Nanobody side chains at a helical face of a bacterial anti-sigma factor antagonist

A single histidine stands among the aliphatic, aromatic and neutral polar side chains of a helical face of this bacterial anti-sigma factor antagonist. The binder is a nanobody, and both chains are numbered sequentially. All structures and binding outcomes here are computed, and none comes from an assay.

Target sequence: MQGFQVKVEIDNPNAVFNMNGDLTHESQKRMLDAYEKVVSSKMQNILLDFSHVDYINSAGMSVIITILTKAQNAQQALFACGLSQHFQKIFDMVGLLKYMPHYDTKDEAMKNI

Starting nanobody: QVQLQESGGGLVQAGGSLRLSCAASGSIVSDSLMGWYRQAPGKQREFVAISVGEATLLAGSVKGRFTISRDNAKNTVYLQMNSLEPEDTAVYYCNVLLGFDIYWGQGTQVTVSA

Structure prediction before any mutation:
Amino acid sequence: MQGFQVKVEIDNPNAVFNMNGDLTHESQKRMLDAYEKVVSSKMQNILLDFSHVDYINSAGMSVIITILTKAQNAQQALFACGLSQHFQKIFDMVGLLKYMPHYDTKDEAMKNI
Amino acid sequence: QVQLQESGGGLVQAGGSLRLSCAASGSIVSDSLMGWYRQAPGKQREFVAISVGEATLLAGSVKGRFTISRDNAKNTVYLQMNSLEPEDTAVYYCNVLLGFDIYWGQGTQVTVSA
């Protein structure tokens, strides 16, 4: 299937969202459906892996913030890895990195969450 | 290219409420990220709230007391601040992210007296 994809890896108490493609309005359904799997499984930590995400627009950021808000309401912690330096700067400037700490790689994140 | 004007700040007693407005001039799309931030004297600017599309996020320190909303027809974002505490005293700034550029307003002072 072409377009945005997300694969959820569950390693209790952690879930990893392995994203591939662009984060835009068209990625919303797949991302929210993936999050519902994590809610059903009562995961404590969610890691968003951006290493295969080259583009994020404001609609994509809306999806990420929706998931962050849902995670906070469910007392889950959200983390990020693999953002380009460009998007790390944007996420930092808008204040998201305080609420979604960033690691360079998935392996580094998994050691520290 | 875009200019932001905050309003609605002022002096209020603890427990009181204020509503801040941030009007944007120029082209703002309904799914632009707009946010509220604050800076108290001697502190770094800190995140307060974000609105993007239908999503919102509030800082933990203000969750349950503040609400962010927007009126896309007026290109305006609002911050409703209830149950204000002296610790909420700061200059409040709004911003908008257009593409990958952030535009800031000039700020509006909020002072909460004990």
């Amino acid at each position: 299937m072409q377009g945005f994809q997300v694969k959820v890896e569950i390693d209790n108490p952690n879930a990893v969202f392995n994203m591939n493609g662009d984060l835009t309005h068209e990625s919303q359904k797949r991302m929210l459906d993936a999050y519902e799997k994590v809610v059903s499984s009562k995961m404590q930590n969610i890691l968003l892996d951006f290493s295969h995400v080259d583009y994020i627009n404001s609609a994509g950021m809306s999806v990420i913030i929706t998931i962050l808000t849902k995670a906070q309401n469910a007392q889950q912690a959200l983390f990020a890895c693999g953002l380009s330096q460009h998007f790390q700067k944007i996420f930092d400037m808008v204040g998201l990195l305080k609420y979604m700490p960033h690691y360079d790689t998935k392996d580094e994140a998994m050691k520290n969450i | 290219q875009v200019q932001l004007q905050e309003s609605g700040g002022g002096l209020v007693q603890a427990g009181g409420s204020l509503r801040l407005s941030c009007a944007a001039s120029g082209s703002i799309v309904s799914d632009s990220l707009m946010g509220w931030y604050r800076q108290a004297p001697g502190k770094q600017r800190e995140f307060v709230a974000i609105s993007v599309g239908e999503a919102t996020l509030l800082a933990g320190s203000v969750k349950g007391r503040f609400t962010i909303s927007r009126d896309n027809a007026k290109n305006t974002v609002y911050l409703q601040m209830n149950s204000l505490e002296p610790e909420d005293t700061a200059v409040y700034y709004c911003n908008v992210l257009l593409g990958f550029d952030i535009y800031w307003g000039q700020g509006t002072q909020v002072t909460v007296s004990a």

Initially, the binder's CDR1 meets target Ser58, Met61 and Val94, its CDR2 follows the target helix from Ser58 to Thr69, and its CDR3 covers target His86, Phe87, Ile90 and Met93. Framework residues reach target Asn73, Val94 and Tyr99. Every edit is to the binder, and each variant is built on and compared with the incumbent, the best design so far.

The first variant pairs Ala55 to Asp with Ala59 to Tyr, both in CDR2, and predicted binding is greatly diminished. Binder Ala55 rests against target Ser62 and Ile65, while binder Ala59 grazes target Tyr99. The variant has no reliable pose, but a carboxylate pressed against isoleucine is a plausible cause.

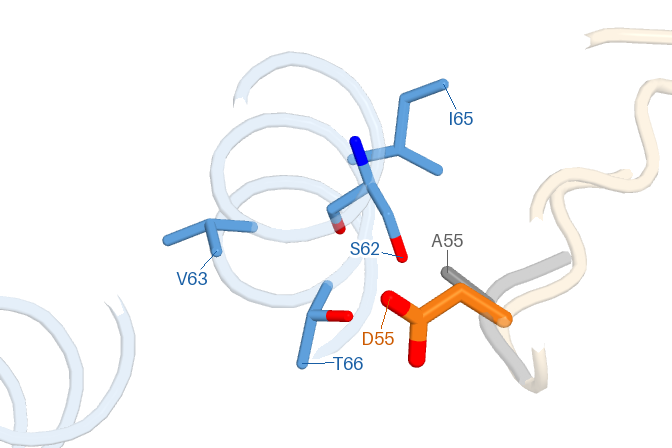
Ala55 to Asp, overlaid on the earlier pose near target Ser62 and Ile65, with the old side chain gray, the new orange and target residues blue. Here and below, any dashes link polar atoms that lie close in one sampled model; a bond that most other predictions lack is treated as absent in the text.

For Leu57 to Glu in CDR2 with Phe100 to Leu in CDR3, the binding outlook is likely strongly negative. The original residues touch, respectively, target Leu68 and target His86, Phe87 and Ile90. No dependable placement emerges; charge beside target Leu68 may be costly.

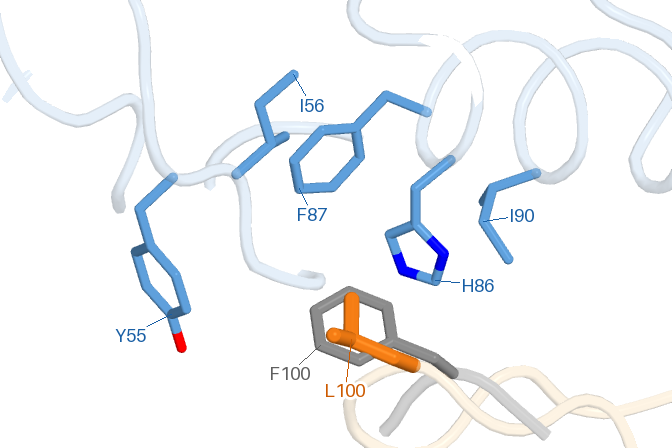
Phe100 to Leu, near target His86, Phe87 and Ile90.

What Leu33 to Ser in CDR1 and Ala59 to Gly do to predicted binding is reduce it. Binder Leu33 lies against target Met61 and Val94, whereas serine only brushes Val94. A new backbone hydrogen bond from binder Gly60 to target Tyr99 apparently cannot repay the lost nonpolar contact.

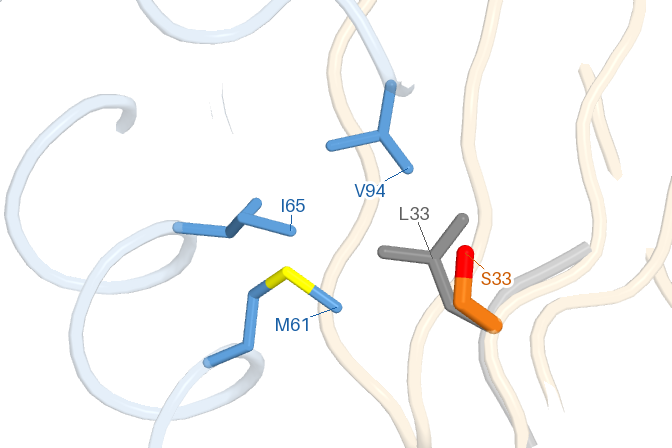
Leu33 to Ser, near target Met61 and Val94.

With Leu57 to Phe and, in CDR3, Ile102 to Leu, the modelled target is engaged better than by the incumbent. Leucine at 57 reaches only target Leu68, but the broader ring adds Thr69, Gln72 and Tyr99, a possible source of the gain. Binder Leu102 keeps contact with target Met93, and framework Lys63 gains a hydrogen bond to target Gln72. Both edits are carried forward.

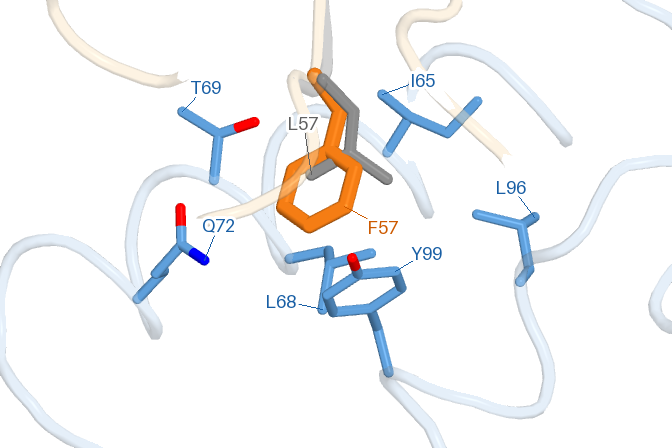
Leu57 to Phe, near target Leu68, Thr69, Gln72 and Tyr99.

Checked in silico, Asp31 to Asn in CDR1 with Phe57 to Asn looks like a large downgrade. The edits alter a hydrogen-bond partner of target Ser58 and remove the ring beside target Leu68. Without a credible pose, the lost hydrophobic surface is only a suspect.

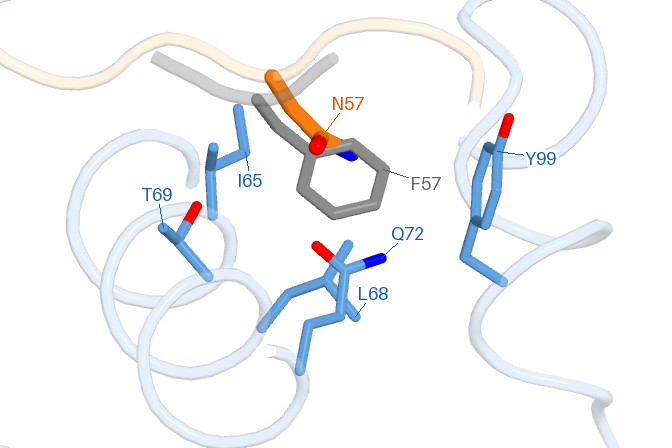
Phe57 to Asn, near target Leu68 and Tyr99.

If Thr56 to Pro in CDR2 and Leu102 to Ile go ahead, the incumbent is expected to be much the better binder. The variant finds no trustworthy pose. Isoleucine already serves at 102 in the starting design, so proline more probably does the harm, constraining a backbone that hydrogen-bonds to target Thr69.

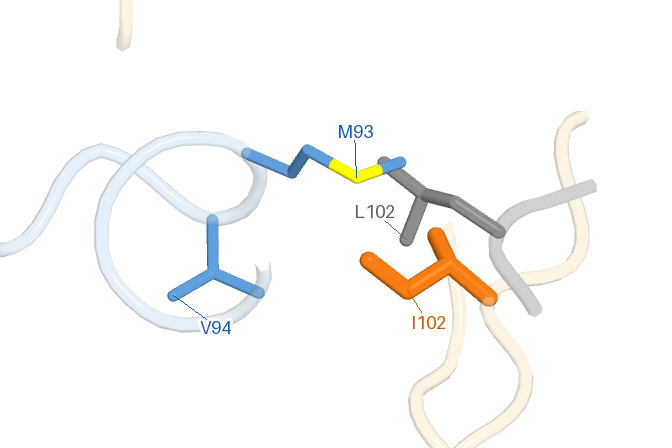
Leu102 to Ile, near target Met93 and Val94.

Here Phe57 to Trp and Leu102 to Lys are examined, and computed binding is sharply diminished. The complex cannot be placed with confidence. Tryptophan may crowd the space by target Leu68 and Tyr99, or lysine may be too polar for target Met93.

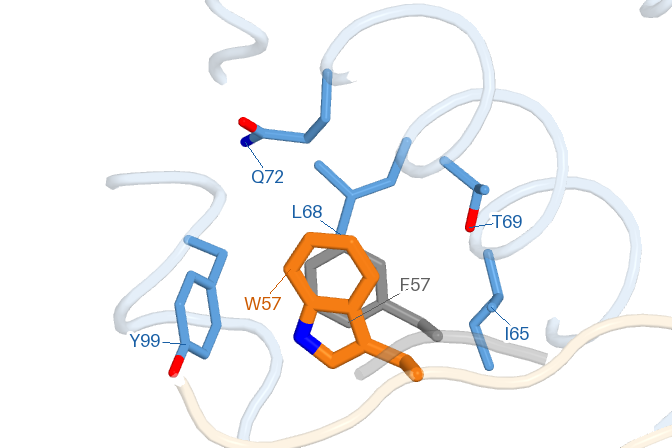
Phe57 to Trp, near target Leu68, Gln72 and Tyr99.

The outlook for Val52 to Leu in CDR2 with Leu102 to Val is likely neutral for binding. Binder Leu52 retains target Ser58, Ser62 and Ile65 and adds Met61, while valine still meets target Met93. Both positions seem to tolerate modest aliphatic exchanges, but the incumbent stays.

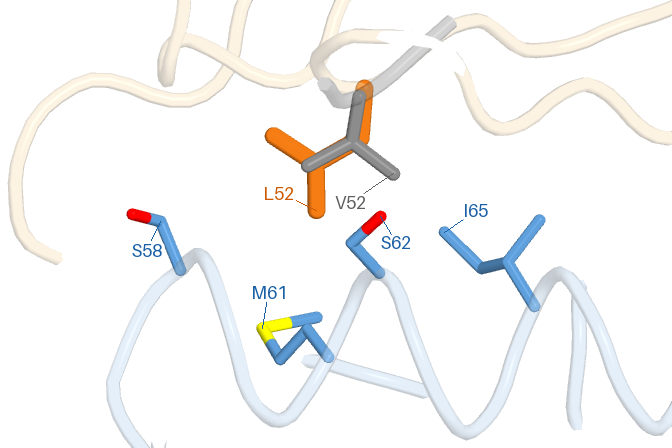
Val52 to Leu, near target Ser58, Met61, Ser62 and Ile65.

Relative to the incumbent, Ala59 to Met with Leu102 to Tyr greatly reduces predicted binding. Methionine, like alanine, merely skims target Tyr99, and the new tyrosine adds target Val94 to Met93. These contacts do not explain the loss.

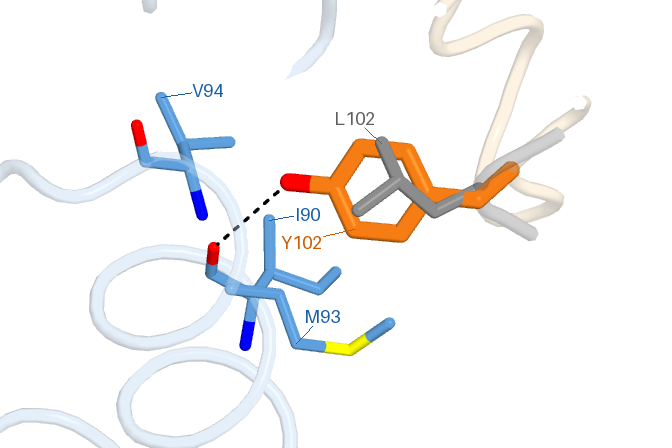
Leu102 to Tyr, near target Met93 and Val94.

With Phe57 to Leu and, in CDR3, Leu98 to Ile, the target is predicted to be engaged about as well as by the incumbent, which stays. Position 57 retreats to target Leu68 alone, and neither residue at 98 makes lasting contact. This tempers the case for the ring: hydrophobic character may matter more than aromaticity.

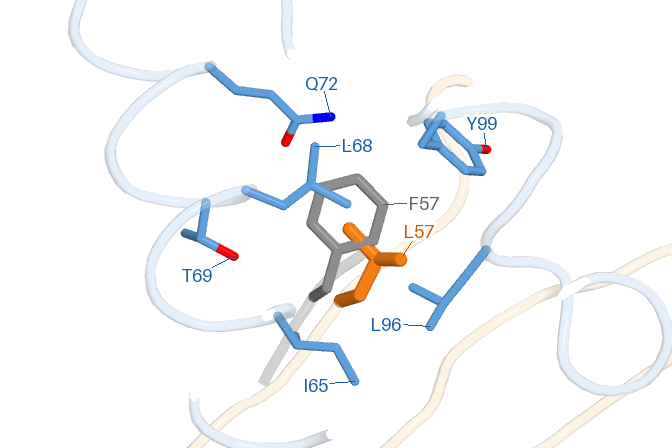
Phe57 to Leu, near target Leu68, Gln72 and Tyr99.

In silico, Gly99 to Lys with Phe100 to Asp, both in CDR3, looks like an upgrade. Binder position 99 has no sustained target contact either way. Aspartate replaces the ring that covers target His86, Phe87 and Ile90, and hydrogen-bonds to His86. Carboxylate and imidazole are natural partners, although lysine could also help by shaping the loop. Both edits join the incumbent.

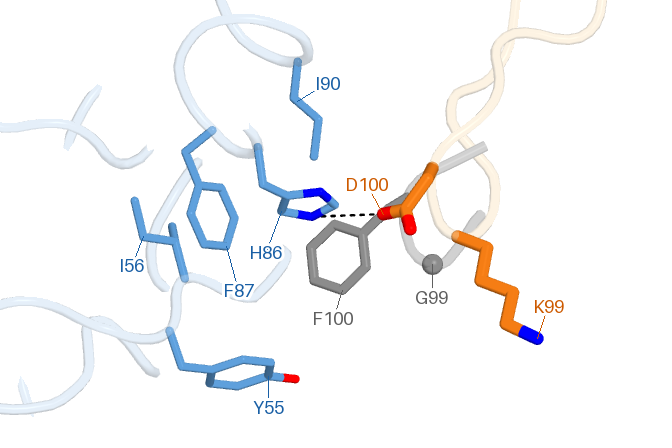
Phe100 to Asp and Gly99 to Lys, near target His86, Phe87 and Ile90.

If Gly53 to Leu and Glu54 to Asp go ahead in CDR2, the incumbent is predicted to be outperformed. Glycine scarcely reaches target Ser62, whereas leucine settles against target Ala59 and Ser62, plausibly covering unused surface. Position 54 stays marginal, and binder Leu58 gains a backbone hydrogen bond to target Gln72. Both edits are kept.

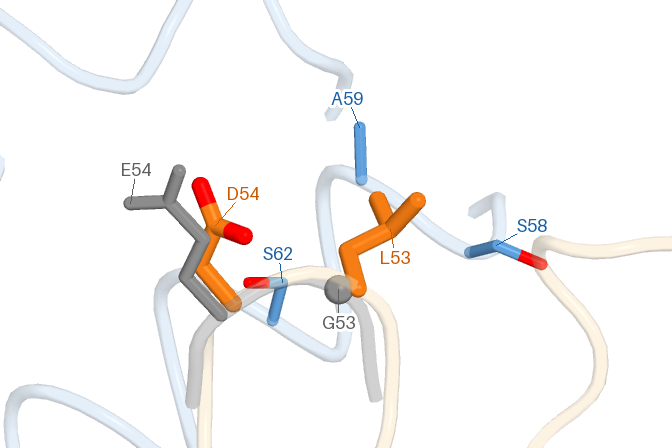
Gly53 to Leu and Glu54 to Asp, near target Ser58, Ala59 and Ser62.

When Phe57 to Asn is examined with Leu58 to Tyr in CDR2, modelled binding is greatly diminished. Asparagine still touches target Leu68 and hydrogen-bonds to target Thr69 and Gln72, but loses target Tyr99. Binder positions 58 and 63 both release target Gln72. The new polar bonds seem a poor exchange for these contacts.

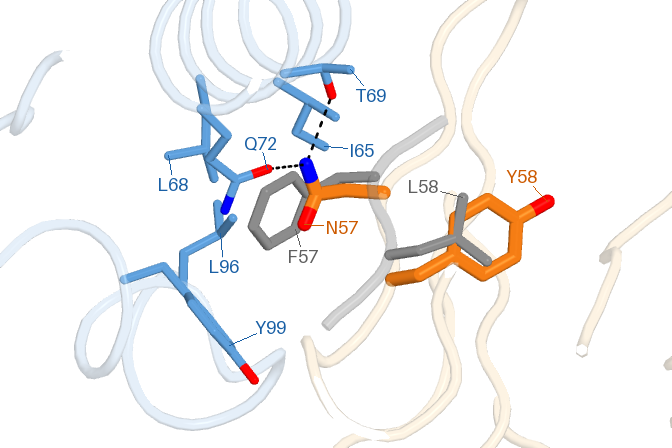
Phe57 to Asn and Leu58 to Tyr, near target Leu68, Thr69, Gln72 and Tyr99.

Leu33 to Lys with Asp100 to Tyr has a likely negative binding outlook. Lysine keeps target Met61 and hydrogen-bonds to target Ser58 but gives up target Val94, echoing serine. Tyrosine touches target His86 and Ile90, as the incumbent's aspartate does, but lacks its charge. Either edit could be responsible.

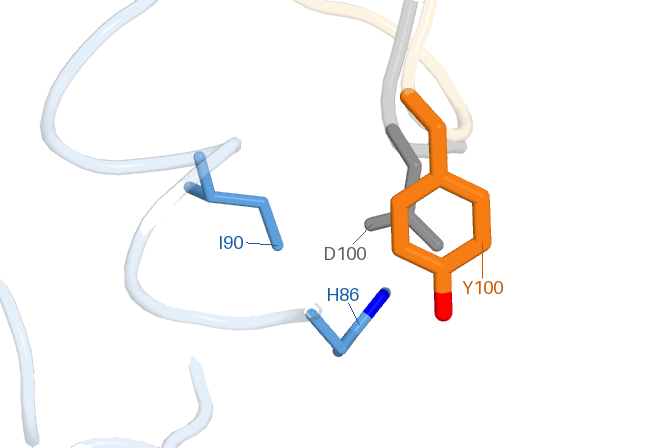
Asp100 to Tyr, near target His86 and Ile90.

The effect of Val52 to Leu with Leu102 to Trp is to reduce computed binding. Binder Leu52 adds target Met61 and Ile65, and tryptophan adds target Val94, yet binder Asp100 slips from target His86 and binder Leu58 loses its bond to target Gln72. Since Leu52 is tolerated in an earlier variant, the bulky indole is the likelier cause.

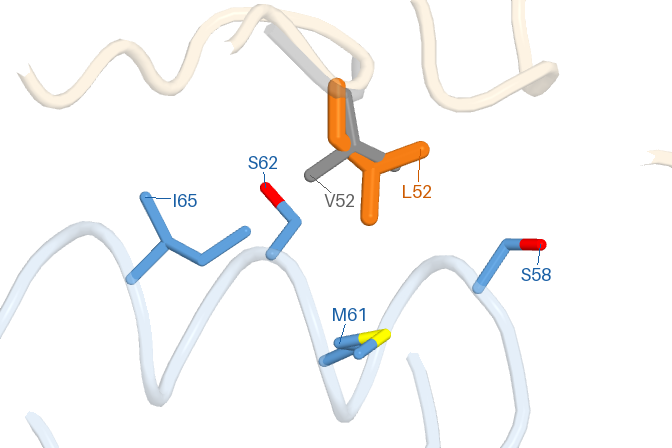
Val52 to Leu, near target Ser58, Met61, Ser62 and Ile65.

With Leu33 to Met and Leu102 to Asp in place, the modelled target is engaged far worse than by the incumbent. Methionine preserves the contacts with target Met61 and Val94, but aspartate abandons target Met93, suggesting that this thioether needs a nonpolar neighbour.

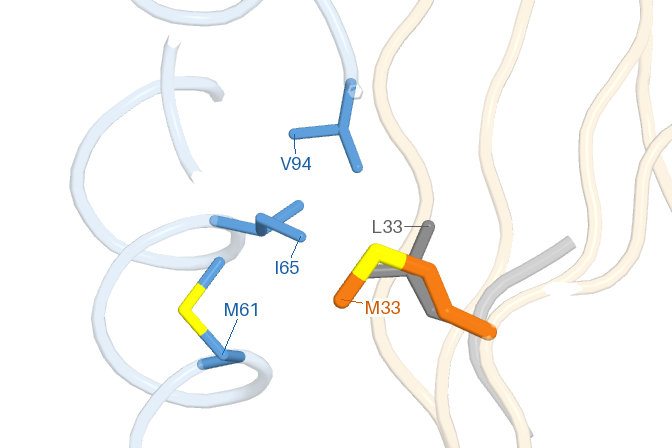
Leu33 to Met, near target Met61 and Val94.

Checked in silico, Thr56 to Met with Ala59 to Tyr looks like a downgrade. The backbone bond to target Thr69 survives and the new tyrosine leans on target Tyr99, but framework Tyr37 loses both its side-chain contact and its hydrogen bond with target Val94. The larger residues may shift the binder.

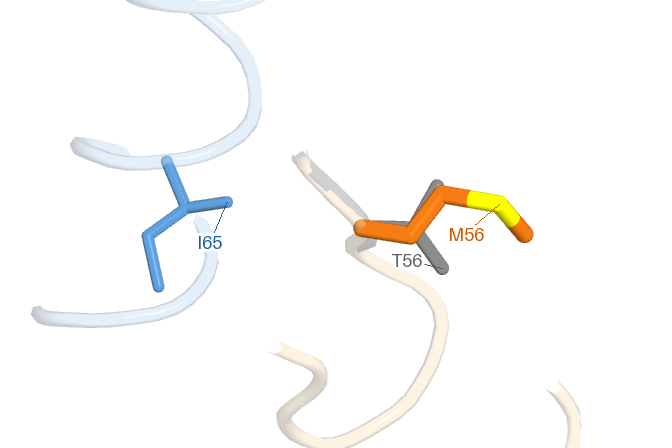
Thr56 to Met, near target Ile65.

The best design carries Gly53 to Leu, Glu54 to Asp, Leu57 to Phe, Gly99 to Lys, Phe100 to Asp and Ile102 to Leu. Its interface is modelled with confidence, and it is predicted to bind far better than the starting nanobody.

Final nanobody: QVQLQESGGGLVQAGGSLRLSCAASGSIVSDSLMGWYRQAPGKQREFVAISVLDATFLAGSVKGRFTISRDNAKNTVYLQMNSLEPEDTAVYYCNVLLKDDLYWGQGTQVTVSA

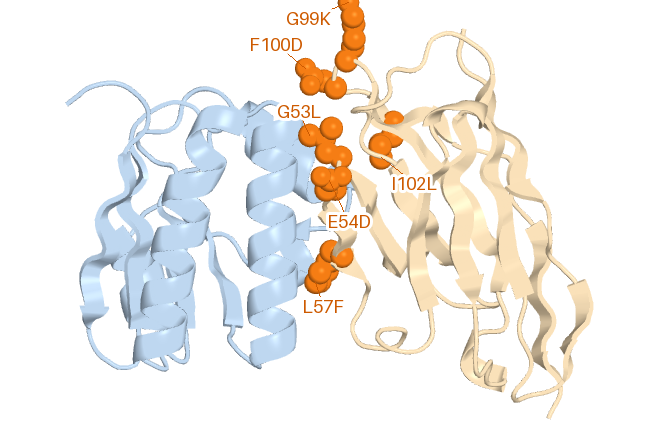
The whole final complex, with the target pale blue, the binder pale orange and side chains that differ from the start as orange spheres.

Because the edits come in pairs, preferences at single positions remain inferences. The predictions favor a nonpolar core: binder Leu33 against target Met61 and Val94, Phe or Leu at 57 against target Leu68, and a modest aliphatic residue at 102 against target Met93. Along the CDR2 contact they favor Val or Leu at 52, Leu at 53 over target Ala59 and Ser62, and Ala at 55 beside target Ile65. Polar support comes from binder Asp31 at target Ser58, Tyr37 at the backbone of target Val94, the backbone of 56 and 58 at target Thr69 and Gln72, and Lys63 at target Gln72 and Asn73. Asp100, together with Lys99, is favored near target His86, though its hydrogen bond does not persist in the final model. The predictions disfavor polar or charged residues at binder positions 33, 55, 57 and 102, large rings at 102, tryptophan at 57, proline at 56 and replacement of Ala59.